# An antibody Fv against CutA

CutA is a divalent-cation tolerance protein from Enterobacterales. The site considered here spans two helices, neighboring strands and the loops beside them, and it mixes charged side chains with prolines and aromatic rings.

Target sequence: MSDRPVCDVVVILCTAPDESCAQRLAKLLLEMQLAACVTLLPGAQSLYYWEGRLEQQTEVQMLIKSDISHQQALLAHLKHHHPYETPELLVLPVVGGDSDYLTWLNASLR

Starting Fv: VH: QVQLVQSGAEVKKPGASVKVSCKAFGYTLTLRYMHWVRQAPGQGLEWVGWINPYSGYTNYAQKFQGRVTMTRDTSISTAYMELSRLRSDDTAVYYCARNAGRRRVLYIWGQGTMVTVSS VL: DIQMTQSPSSVSASVGDRVTIACRASESTYNYVNWYQQRPGKAPQLLIYATDKLQSGVPSRFSGSGSGTDFTLTINSLQPEDFATYYCQQEYDGKLTFGGGTKLEIK

Structures and outcomes alike are computed predictions, with nothing measured in the lab. Numbering is sequential along each chain. Binder residues are marked VH or VL, and unmarked residues belong to CutA. Each round is compared with the reference, the best design so far.

## CDR-H3 and the loop around Tyr84

Round 1 combines VH Arg32Val, VH Trp50His and VH Arg103Gln, and gives a poorer predicted binder. In the reference, VH Arg32 lies against CutA's Trp50 and forms a salt bridge with Glu51, while VH Arg103 covers Pro17, Pro83 and Tyr84. VH Trp50 has no steady partner. The variant cannot be placed reliably, and although losing either arginine could matter, no single substitution can be blamed.

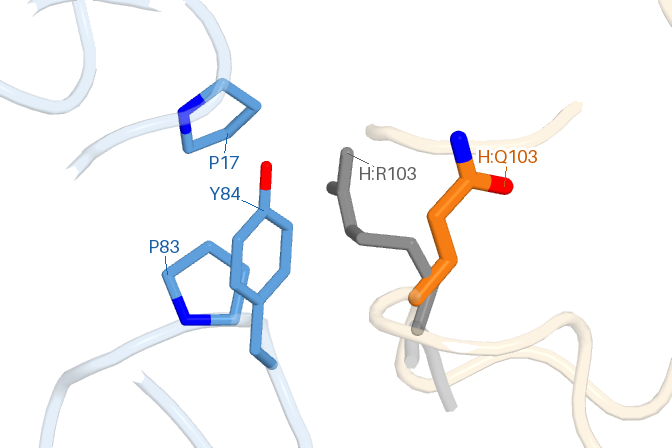
VH Arg103Gln beside Pro17, Pro83 and Tyr84, with the old side chain gray, the new one orange and target residues blue. Only one of the repeated predictions is pictured each time, with dashes for its possible hydrogen bonds; the text counts only contacts that most of the models share.

In round 2, VH Arg104Asn is predicted to destabilize the complex. The arginine hydrogen-bonds to the backbone of His82, Pro83 and Tyr84 and rests on Glu85. No dependable binding geometry emerges with asparagine, which is neutral and probably too short to reach that backbone.

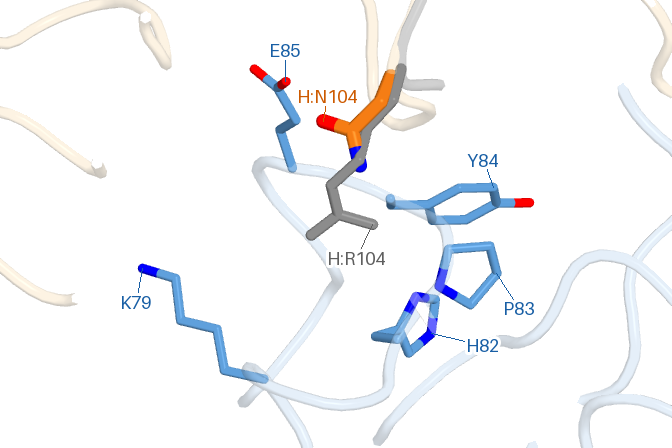
VH Arg104Asn, laid onto the earlier design's pose, near His82, Pro83, Tyr84 and Glu85.

Round 3 tries VH Arg104Lys, which is expected to enhance affinity and becomes the reference. Lysine keeps the arginine's contacts, suggesting that a long, positively charged donor suits these backbone carbonyls. Elsewhere, VH Tyr57 gains contact with Lys79 and VH Asn59 hydrogen-bonds to His80, while VH Arg103 leaves Pro83. The benefit may come from these adjustments.

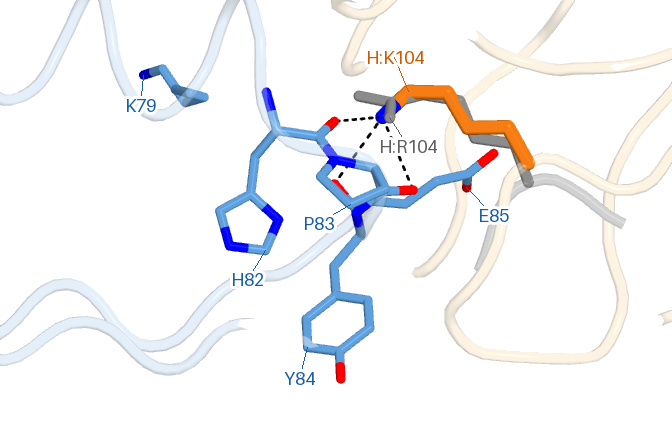
VH Arg104Lys beside Lys79 and the stretch from His82 to Glu85.

Round 4 brings together VH Arg102Leu, VH Arg103Tyr and VL Tyr92Arg, and leaves predicted affinity about the same. VH Leu102 keeps the backbone bond to Glu85 and the packing against Tyr48 and Tyr84, but gives up the salt bridge to Glu59. VH Tyr103 still covers Pro17 and Tyr84, whereas VL Arg92 loses Arg24. The Fv shifts, and new contacts, including VL Tyr30 against Arg24, may offset the losses. The reference stays.

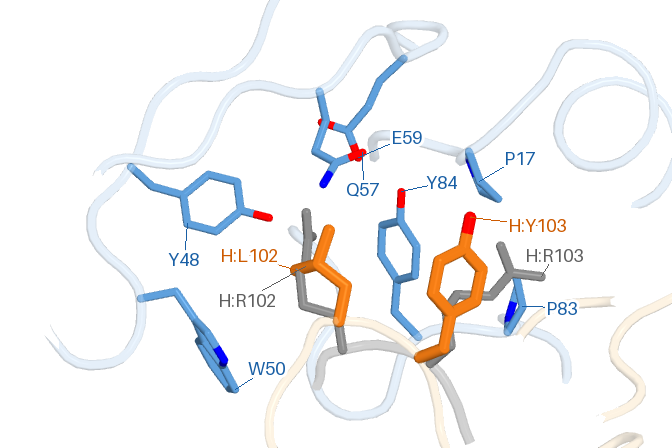
VH Arg102Leu and VH Arg103Tyr among Pro17, Tyr48, Gln57, Glu59 and Tyr84.

## CDR-L3 and CDR-H3 across the site

Round 5, VL Asp93Trp, yields a far poorer predicted binder. The aspartate forms a salt bridge with Arg24 and a hydrogen bond with His81. Tryptophan removes the charge and adds bulk at this polar spot, which may explain why the variant finds no convincing placement.

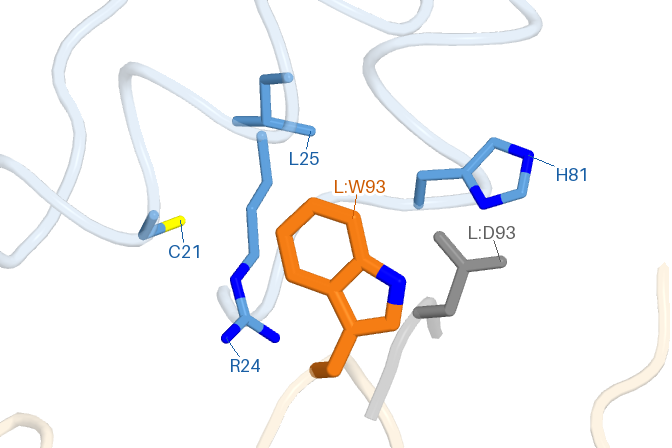
VL Asp93Trp near Cys21, Arg24, Leu25 and His81.

VH Arg102Tyr, in round 6, is expected to reduce affinity sharply. The arginine lies against Tyr48, Trp50 and Tyr84, hydrogen-bonds to Tyr48 and pairs with Glu59. The variant's contacts are too uncertain to describe. Since leucine is tolerated alongside other substitutions in round 4, the rigid ring's shape may matter as well as the lost charge.

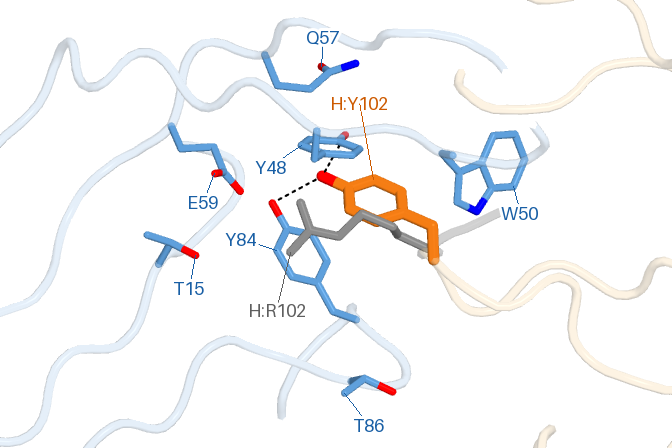
VH Arg102Tyr among Tyr48, Trp50, Glu59 and Tyr84.

Round 7 combines VH Asn99Ala, VL Thr51Ala and VL Glu91Thr, a set that is predicted to stabilize the complex and is carried forward. VH Ala99 loses the asparagine's hydrogen bond to Glu85, VL Thr91 only grazes Pro83 where glutamate packed against it, and VL position 51 has no steady contact either way. VL Tyr32 now meets Pro17 and Pro83, and VL Tyr92 bonds to the Cys21 backbone, while some CDR-H3 contacts lapse. Smaller side chains may let VL settle closer, but the credit cannot be divided.

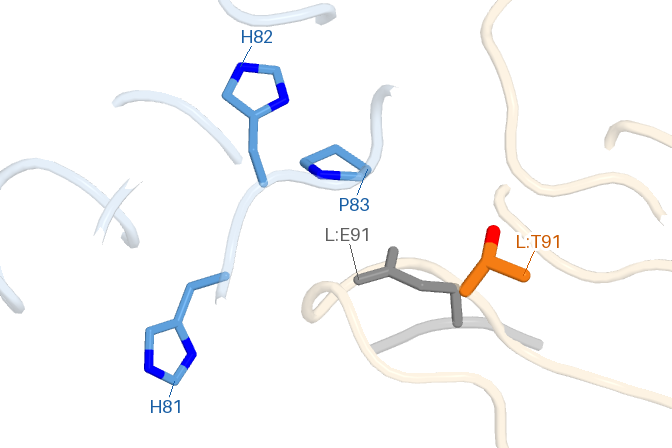
VL Glu91Thr beside His81, His82 and Pro83.

With VH Leu31Thr, VH Lys104Gln and VL Lys95Leu, round 8 produces a much poorer predicted binder. In the reference, VH Leu31 has no steady contact and VL Lys95 only brushes His80, whereas VH Lys104 engages the His82 backbone and Glu85. The variant has no reliable pose. Losing the charge at VH position 104 is a plausible cause, consistent with round 2, though it is not isolated here.

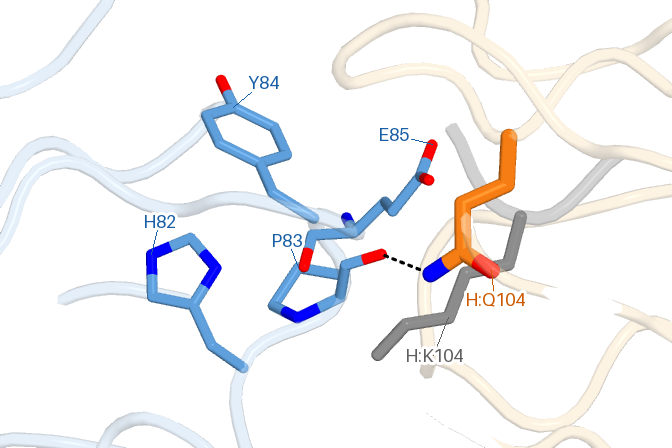
VH Lys104Gln beside His82, Pro83, Tyr84 and Glu85.

## The Lys79 helix and the proline patch

Round 9 makes VH Tyr57Asp, with little change in expected affinity, and the reference stands. Tyrosine lies against Lys79 and His80 and hydrogen-bonds to the latter, while aspartate holds neither. The Fv moves, so that VH Asn59 also loses His80, but VH Ala100 bonds to CutA's Trp50 and VH Arg103 meets Pro17 and Tyr84. Gains and losses appear to cancel.

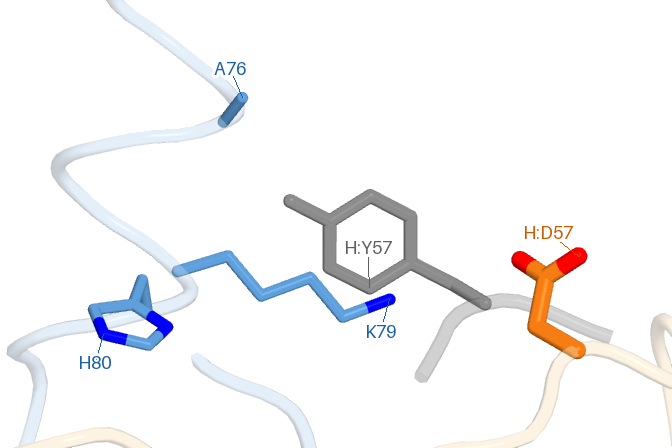
VH Tyr57Asp near Ala76, Lys79 and His80.

In round 10, VL Tyr32Phe makes a better predicted binder and becomes the reference. The ring keeps Pro17 and Pro83 and adds Tyr84, and VH Lys104 regains its bond to the Tyr84 backbone. Removing the hydroxyl probably lets the ring fit this largely nonpolar patch more closely.

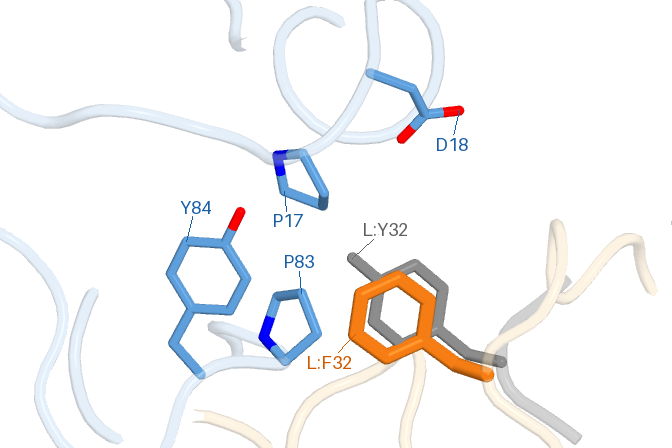
VL Tyr32Phe with Pro17, Asp18, Pro83 and Tyr84.

Round 11 tests VL Phe32Val, which is predicted to destabilize the complex greatly. Valine scarcely reaches Pro83 and loses Pro17 and Tyr84. The bond from VH Lys104 to Tyr84 also goes, as does the packing of VL Tyr92 against Asp18. A nonpolar side chain apparently needs enough size to span the patch.

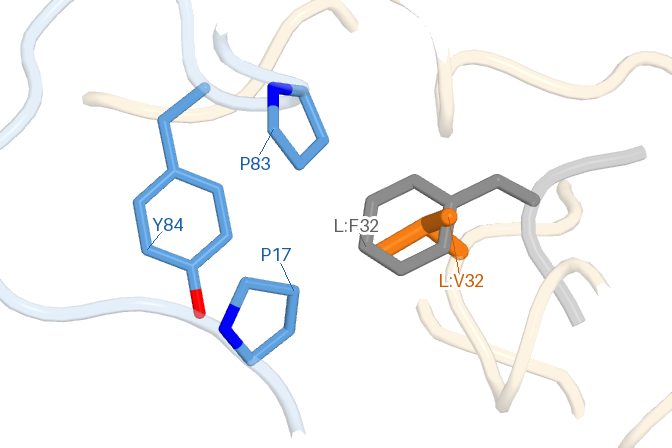
VL Phe32Val with Pro17, Pro83 and Tyr84.

Round 12 repeats VH Tyr57Asp on the newer reference, and predicted affinity is essentially unchanged. Here the tyrosine only skims Lys79, while aspartate forms a salt bridge with it and a hydrogen bond with His80. VH Trp50 also meets His80. The cost of stripping water from the charged groups may cancel these gains, and the substitution is not kept.

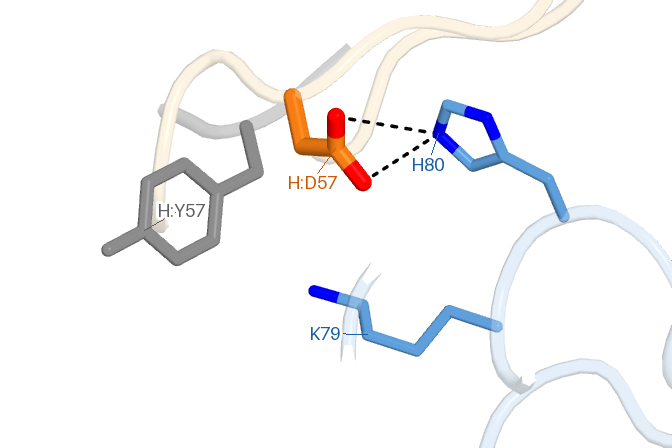
VH Tyr57Asp beside Lys79 and His80.

## Around Asp18, Glu59 and Lys79

Round 13 joins VL Tyr30Arg, VL Phe32Met and VL Tyr92Trp, and is expected to reduce affinity substantially. VL Arg30 trades packing against Asp18 for a salt bridge to it and a hydrogen bond to Ser20. However, VL Met32 loses Tyr84, and VL Trp92 retains only packing against Cys21, without the tyrosine's hydrogen bonds to Asp18, Cys21 and Arg24. The losses seem to outweigh the new ion pair, though the individual effects are unknown.

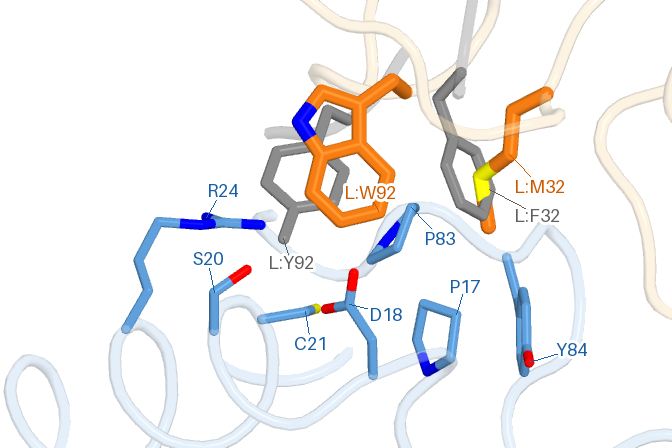
VL Tyr92Trp and VL Phe32Met among Pro17, Asp18, Cys21, Arg24, Pro83 and Tyr84.

VH Arg102Gln gives a poorer predicted binder in round 14. Glutamine keeps the backbone bond to Glu85 and contact with Trp50, and adds bonds to the Glu85 and Thr86 backbone. It loses Tyr48, Gln57, Tyr84 and the Glu59 salt bridge, and VH His35 releases Glu85. The new hydrogen bonds apparently cannot replace the combination of aromatic packing and charge pairing.

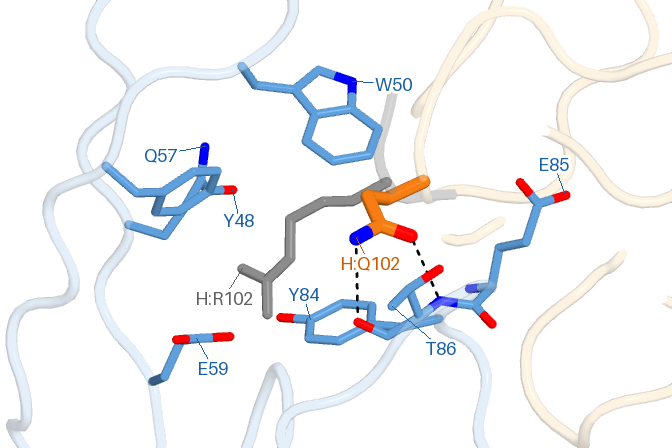
VH Arg102Gln among Tyr48, Trp50, Glu59, Tyr84, Glu85 and Thr86.

Round 15 introduces VL Tyr92Asn, which is predicted to destabilize the complex severely. The bond from its backbone to Arg24 survives, but the contacts with Asp18 and Cys21 disappear. Asparagine is probably too short to stand in for the ring and hydroxyl. Round 4 tolerates losing this tyrosine, but with other substitutions and before these contacts have formed.

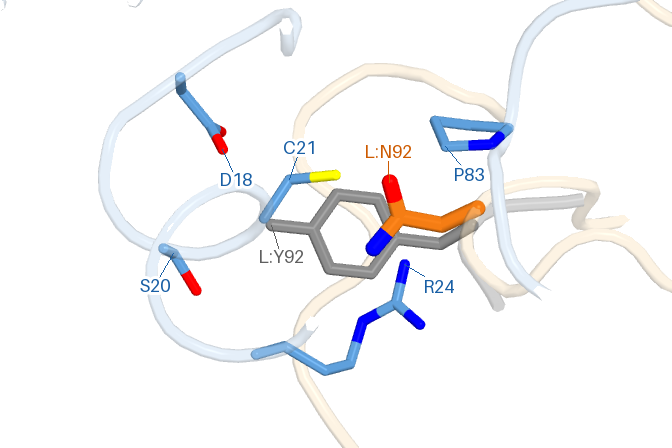
VL Tyr92Asn near Asp18, Ser20, Cys21 and Arg24.

In round 16, VH Asn52Asp is expected to enhance affinity and is kept. Asparagine has no steady target contact, whereas aspartate rests against Lys79 and forms a salt bridge with it. VH Tyr33 gains a hydrogen bond to the same lysine. Adding a charge with almost no change in shape likely secures Lys79 at little cost.

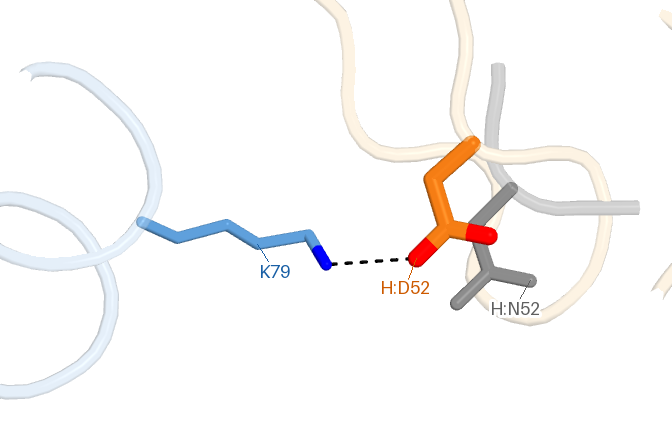
VH Asn52Asp beside Lys79.

## The whole interface

The round 16 design is the best overall and a far better predicted binder than the start. It carries VH Asn52Asp, VH Asn99Ala, VH Arg104Lys, VL Tyr32Phe, VL Thr51Ala and VL Glu91Thr.

Final Fv: VH: QVQLVQSGAEVKKPGASVKVSCKAFGYTLTLRYMHWVRQAPGQGLEWVGWIDPYSGYTNYAQKFQGRVTMTRDTSISTAYMELSRLRSDDTAVYYCARAAGRRKVLYIWGQGTMVTVSS VL: DIQMTQSPSSVSASVGDRVTIACRASESTYNFVNWYQQRPGKAPQLLIYAADKLQSGVPSRFSGSGSGTDFTLTINSLQPEDFATYYCQQTYDGKLTFGGGTKLEIK

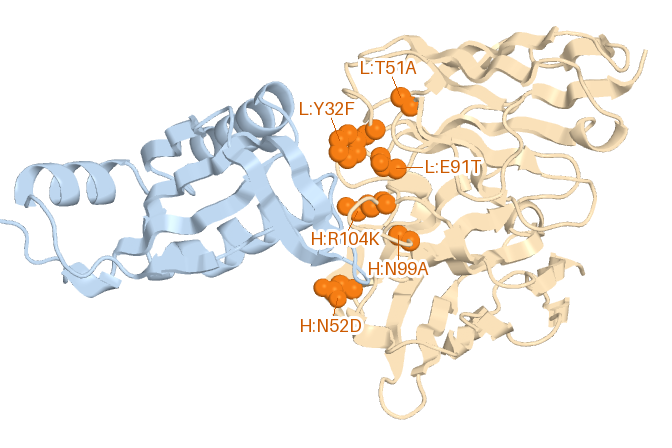
The final complex, with CutA pale blue, the Fv pale orange and the side chains that differ from the start as orange spheres.

The predictions favor a binder that holds the loop from His82 to Glu85 and the surfaces on either side. VH position 104 needs a long, positive donor for the loop's backbone, with lysine preferred to arginine. VH position 102 suits arginine, which lies against aromatic rings and reaches Glu59. On the VL side, the predictions favor phenylalanine at position 32 over Pro17, Pro83 and Tyr84, and tyrosine at position 92 against Asp18 and Cys21. Near Lys79, aspartate helps at VH position 52 but is neutral at VH position 57.

They disfavor neutral amides at VH position 104, tyrosine or glutamine at VH position 102, and small replacements for the two VL rings. Tryptophan in place of VL Asp93 is also best avoided, although that aspartate is not among the final design's main contacts.